# Substitutions in a minibinder against a DUF1902 domain-containing protein

The target was a DUF1902 domain-containing protein from Hyphomicrobiales.

Target sequence: MPNLKIYVDEAVWAERSEQLGAALTPVRNMLCKEFNVDVSLCHLAIVPVQGLSDQASVSAEIQILPRPERTNDLIRSACEKLRDLLDQASERRSSVRATALDPATYIALR

Starting binder sequence: SRIEANLRLEAIRVRTAMRDAARDFRKGMQSSRGDPAEMARVIRIHTKRVANLKADYPRRTALVRLGKGPYNQ

Modelled complex:
């Protein structure tokens, strides 16, 4: 189950919010395809933030529940596609980080 | 006139956006030194960003001259 937060510097958000908002659907579709999950199980949001001027202005964090089929190669490929989509929408060089959740401690209340 | 004032606002917006793009490009080229793949990505992003700014400027000024620009009430 992918969970994605896209942190966008507030100045970039002010400039590119229409394009970034429009990118959410293609990002969700790509993640659902790559991880073979229903759209109801792929949660993503853009979070405008105030950050330092020497830090990445678009920074995505994705949490992924491990599965045998979710290899490092698959995760890397999905993150590269995510970075490309965010680069295009923001016209900025995006940073992407992925973290594997621990199934033994992960709790999701629906 | 209001159209002239709005054309000046648009010129300032574009000049500022171009300056910011140039600053980000200089930082990206510096930070990607020794990494050809990252340098290519920096160049690709910058080229697209500048191309879009250049394409938007005549489109947006034409709208301002018609009273349809972003500075209307």
């Amino acid at each position: 189950m992918p969970n994605l937060k896209i942190y966008v510097d507030e100045a970039v958000w002010a400039e590119r919010s229409e394009q970034l908002g429009a990118a959410l659907t293609p990002v969700r579709n790509m993640l659902c395809k790559e991880f073979n999950v229903d759209v109801s199980l792929c949660h993503l949001a853009i979070v405008p933030v105030q950050g330092l001027s020497d830090q990445a202005s678009v920074s995505a964090e994705i949490q992924i529940l491990p599965r045998p089929e979710r290899t490092n190669d698959l995760i890397r490929s999905a993150c590269e596609k995510l970075r490309d989509l965010l680069d295009q929408a923001s016209e900025r060089r995006s940073s992407v980080r992925a973290t594997a959740l621990d199934p033994a401690t992960y709790i999701a209340l629906r | 006139s209001r159209i002239e004032a709005n054309l000046r606002l648009e010129a300032i917006r574009v000049r500022t956006a171009m300056r910011d793009a140039a600053r980000d490009f200089r930082k990206g080229m510096q930070s990607s030194r020794g990494d050809p793949a990252e340098m290519a990505r920096v160049i690709r992003i910058h080229t697209k960003r500048v191309a879009n700014l250049k394409a938007d400027y005549p489109r947006r000024t034409a709208l301002v001259r018609l009273g349809k620009g972003p500075y209307n009430q």

All structures and binding effects here are model predictions, and experiments might show otherwise.

## p.Arg49Asn

Against the parent, here the starting design, p.Arg49Asn was predicted to bind far more weakly. Arg49, on binder helix 2, had rested against target Glu91 and Arg92, despite sharing the latter's charge. The mutant could not be placed reliably, perhaps because asparagine lacked the reach and positive charge to suit Glu91, and Arg49 stayed.

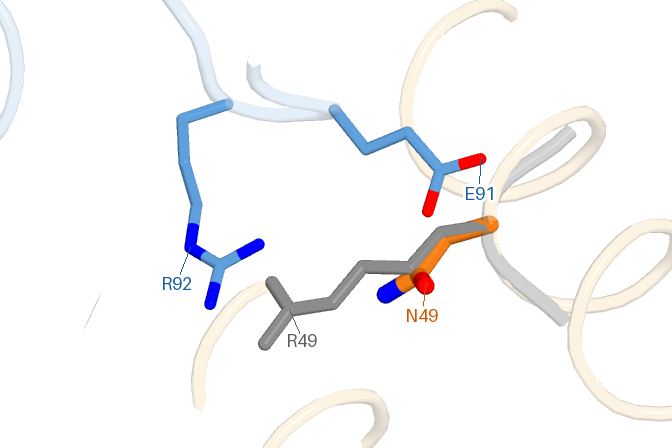
The p.Arg49Asn mutant laid onto the parent's pose, with the old side chain gray, the new one orange, and target Glu91 and Arg92 blue. Each close-up shows one of several predicted models, with close polar atoms joined by dashes; the text goes by what most predictions agree on, which may be fewer bonds.

## p.Ala17Arg

The prediction for p.Ala17Arg was a binder likely tighter than the parent. Ala17, on helix 1, had made no lasting contact, whereas arginine reached target Glu15. Its length and opposite charge probably both helped, although binder Asn52 stopped packing against target Glu91. This mutant became the parent.

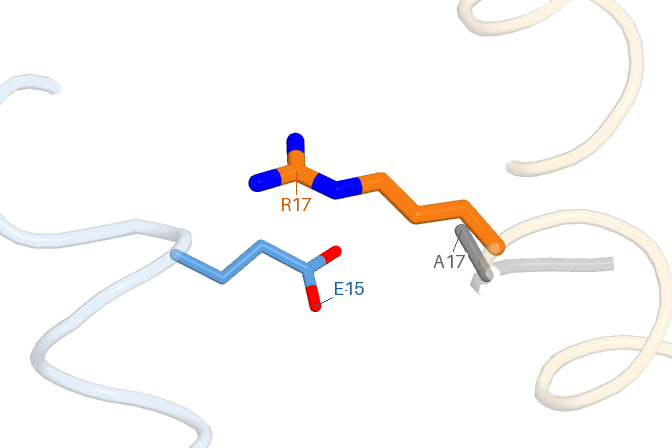
The p.Ala17Arg substitution with target Glu15.

## p.Arg49His

Computationally, the binder carrying p.Arg49His bound much less favorably than the parent. Arg49 had lain against target Glu91, but with histidine no convincing binding arrangement emerged. A short, mostly neutral ring presumably could not replace the long cationic side chain, and the substitution was dropped.

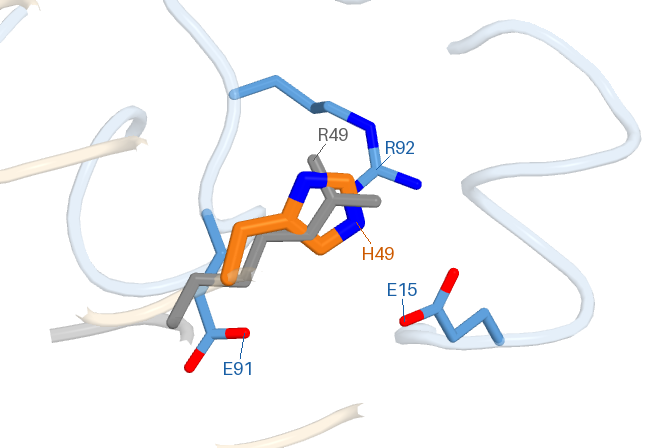
The p.Arg49His substitution with target Glu15, Glu91 and Arg92.

## p.Ser31Glu

Set against the parent, p.Ser31Glu was predicted to bind more tightly. Ser31, on helix 1, had hydrogen-bonded to target Arg93, and glutamate turned that contact into a salt bridge. Charge pairing plausibly explained the gain, and the substitution was carried forward with Arg17.

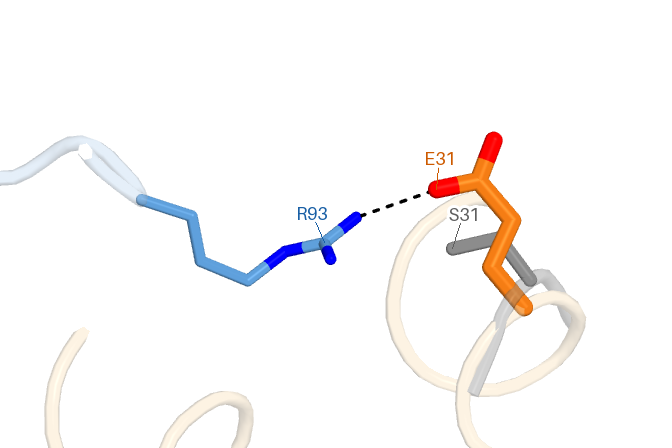
The p.Ser31Glu substitution beside target Arg93.

## p.Lys27Met

For p.Lys27Met, the modelled outcome was a binder likely looser than the parent. Lys27, on helix 1, had hydrogen-bonded to the backbone of target Asp54. Methionine, with no side-chain donor, found no stable partner, suggesting that the amino group mattered. Lys27 was retained.

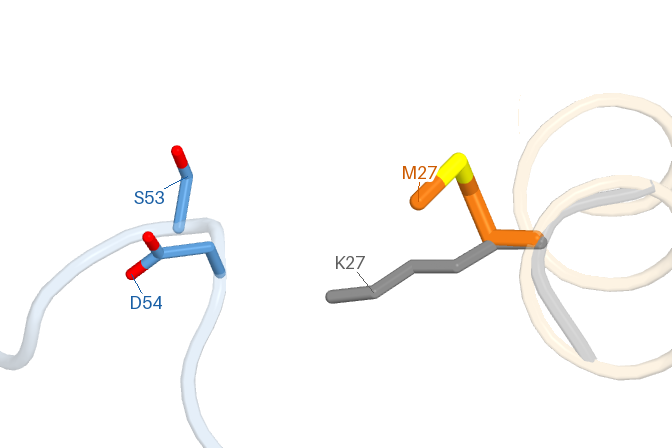
The p.Lys27Met substitution with target Ser53 and Asp54.

## p.Ile45Lys

In the calculations, the binder carrying p.Ile45Lys compared very unfavorably with the parent. Ile45, on helix 2, had nestled among target Asp87, Glu91, Arg92 and Arg93, while the mutant had no dependable placement and was discarded. Although charged, those target residues probably offered their aliphatic stems as a surface for a hydrophobic side chain.

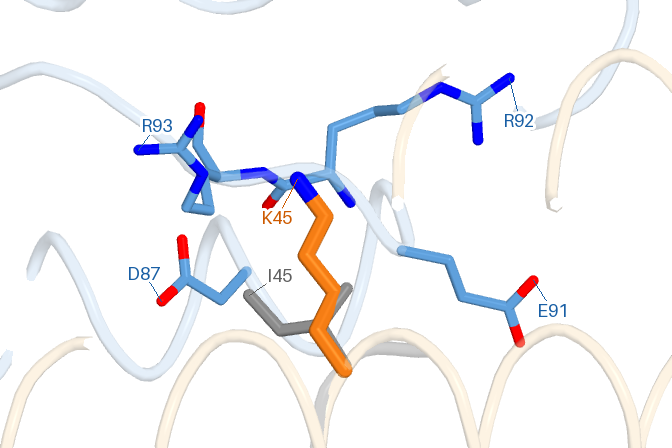
The p.Ile45Lys mutant laid onto the parent's pose, with target Asp87, Glu91, Arg92 and Arg93.

## p.Arg41His

Relative to the parent, p.Arg41His was predicted to bind far more weakly. Arg41, on helix 2, had formed a salt bridge with target Asp87, hydrogen-bonded to the backbone of target Ser94, and lain against target Arg83 and Arg93 despite their like charge. Histidine only touched and hydrogen-bonded to Asp87, apparently too little to replace that network, so Arg41 stayed.

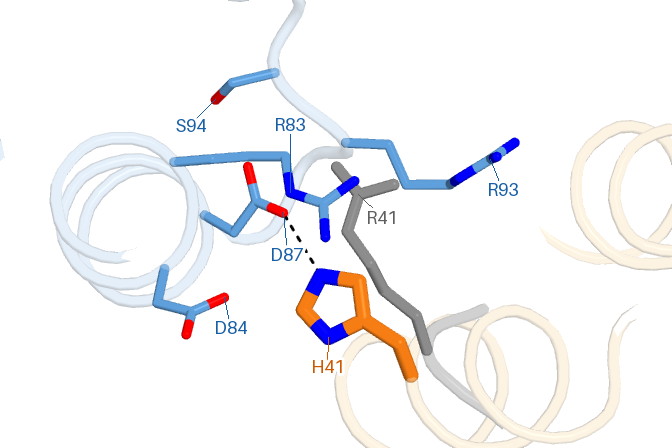
The p.Arg41His substitution with target Arg83, Asp84, Asp87, Arg93 and Ser94.

## p.Arg41Gln

The prediction for p.Arg41Gln was a binder likely much looser than the parent. Arginine's network shrank to a hydrogen bond from glutamine to target Asp87. Binder Glu38 gained a salt bridge to target Arg83, but this seemingly could not offset the lost charge and reach, and the mutant was set aside.

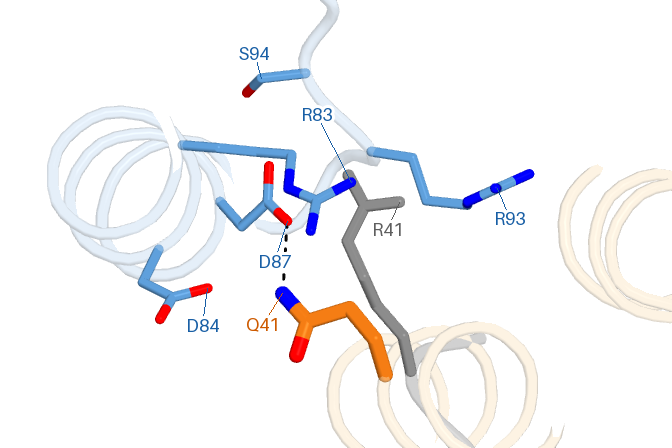
The p.Arg41Gln substitution with target Arg83, Asp84, Asp87, Arg93 and Ser94.

## p.Arg17Glu

Computationally, the binder carrying p.Arg17Glu bound less favorably than the parent. Where arginine had leaned on target Glu15, glutamate brought negative charges together. Repulsion was the likely cost, even with a new salt bridge from binder Arg13 to Glu15. Arg17 was kept.

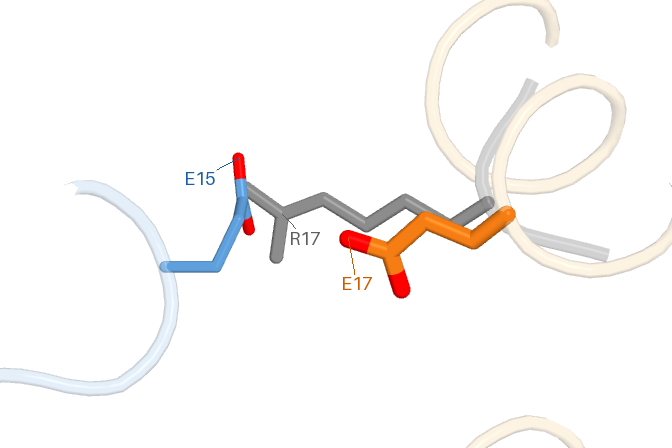
The p.Arg17Glu substitution beside target Glu15.

## p.Arg49Gln

Compared with the parent, p.Arg49Gln was expected to bind far more weakly. Glutamine still touched target Glu91 but no longer Arg92, and binder Ile45 lost its contact with Glu91. The thinner packing and missing charge apparently outweighed a new salt bridge between binder Arg17 and target Glu15. The parent stood.

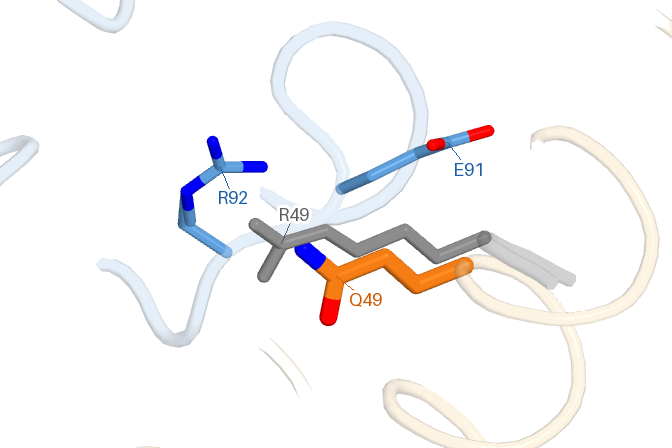
The p.Arg49Gln substitution with target Glu91 and Arg92.

## p.Arg41Asp

For p.Arg41Asp, the computed outcome was a binder likely far looser than the parent. Arginine's network gave way to a complex with no reliable geometry, and the mutant was dropped. Aspartate was probably too short for the old contacts and may also have repelled target Asp87.

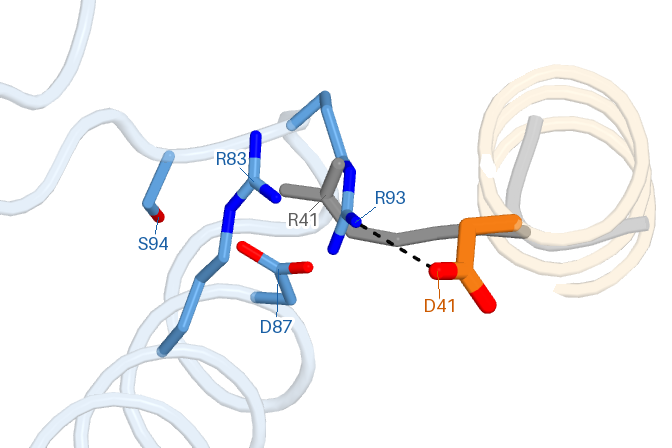
The p.Arg41Asp substitution with target Arg83, Asp87, Arg93 and Ser94.

## p.Asn52Lys

As modelled, the binder carrying p.Asn52Lys bound much less favorably than the parent. In this parent, Asn52 on helix 2 rested against target Glu91. Lysine did not pair with that acid and instead sat near target Arg16, so lost packing and repulsion probably both contributed. It was not kept.

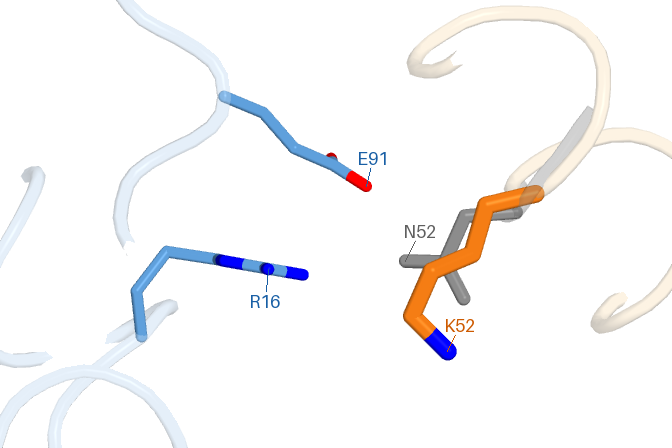
The p.Asn52Lys substitution with target Arg16 and Glu91.

## p.Ile45Glu

Against the parent, p.Ile45Glu was predicted to bind far more weakly. Isoleucine had fitted against target Asp87 and the loop from Glu91 to Arg93, whereas the mutant's position on the target was uncertain. With either charge faring badly here, hydrophobic packing seemed the requirement, and Ile45 stayed.

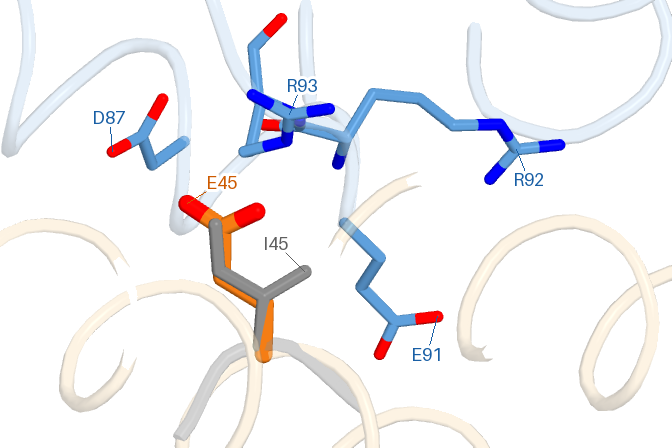
The p.Ile45Glu mutant laid onto the parent's pose, with target Asp87, Glu91, Arg92 and Arg93.

## p.Asp24Trp

The prediction for p.Asp24Trp was a binder likely much looser than the parent. Asp24, on helix 1, had formed a salt bridge with target Arg92, which tryptophan merely lay against. Binder Arg49 also stopped packing against Arg92, while gaining a salt bridge to target Glu91. Aromatic bulk appeared a poor exchange for the acid, and Asp24 was retained.

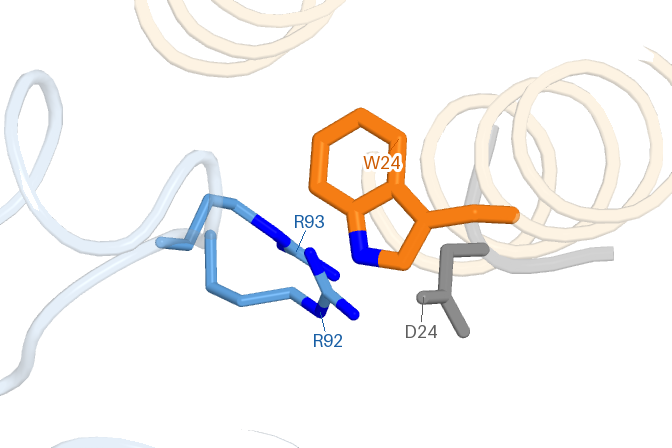
The p.Asp24Trp substitution with target Arg92 and Arg93.

## p.Arg41Tyr

Computationally, the binder carrying p.Arg41Tyr compared very unfavorably with the parent. Tyrosine touched and hydrogen-bonded to target Asp87 but reproduced none of arginine's other contacts, and binder Ile45 lost its packing against target Arg93. Again a neutral partner for Asp87 seemed insufficient, and the parent was unchanged.

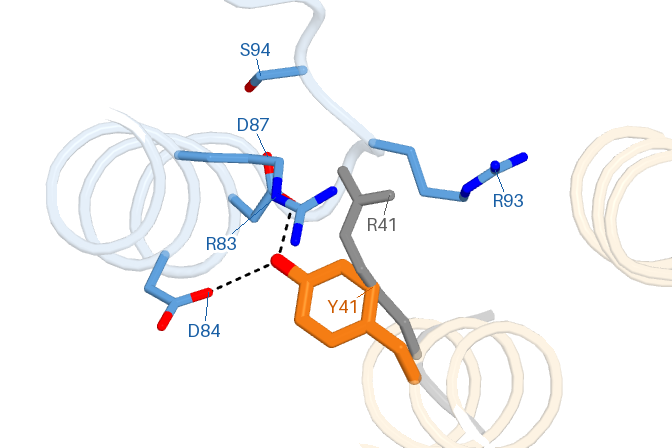
The p.Arg41Tyr substitution with target Arg83, Asp84, Asp87, Arg93 and Ser94.

## p.Asn52Thr

Set against the parent, p.Asn52Thr was predicted to bind more tightly. Threonine preserved asparagine's packing against target Glu91 and added a hydrogen bond to it, while binder Lys48 also came to rest on Glu91. A compact hydroxyl-bearing side chain probably suited that carboxylate, and the substitution was kept.

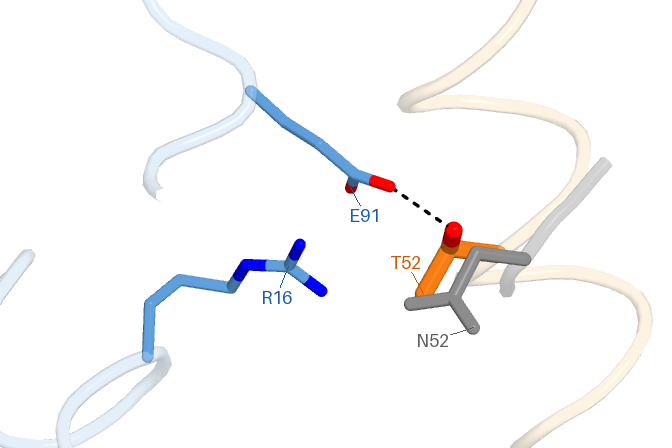
The p.Asn52Thr substitution with target Arg16 and Glu91.

## p.Ala17Arg + p.Ser31Glu + p.Asn52Thr

The best design combined these substitutions. It was predicted to bind far better than the starting design, and its interface was modelled with confidence.

Final binder sequence: SRIEANLRLEAIRVRTRMRDAARDFRKGMQESRGDPAEMARVIRIHTKRVATLKADYPRRTALVRLGKGPYNQ

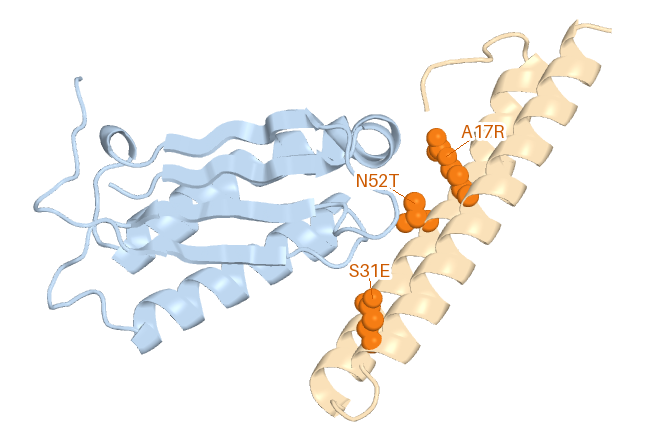
The whole final complex, with the target pale blue, the binder pale orange, and the side chains from p.Ala17Arg + p.Ser31Glu + p.Asn52Thr as orange spheres.

The predictions favored a binder whose helix 2 covered target Asp87 and the loop from Glu91 to Ser94. Hydrophobic Ile45 sat at the center, flanked by the long, cationic Arg41 and Arg49, and every replacement tried at these positions was heavily penalized. Small, polar Thr52 joined Lys48 against target Glu91, while binder Glu38 and Val42, neither of them varied, met target Arg93.

On helix 1, the models preferred arginine at 17 for target Glu15, lysine at 27 for the backbone of target Asp54, and glutamate at 31 for target Arg93. They also strongly preferred aspartate to tryptophan at 24, although its salt bridge to target Arg92 was not among the final design's contacts.

The predictions argued against either charge at binder position 45, neutral or acidic residues at 41, shorter neutral ones at 49, an acid at 17, loss of the donor at 27, aromatic bulk at 24 and lysine at 52. Nearby like charge alone was no reason to replace Arg41 or Arg49, whose contacts appeared to outweigh it.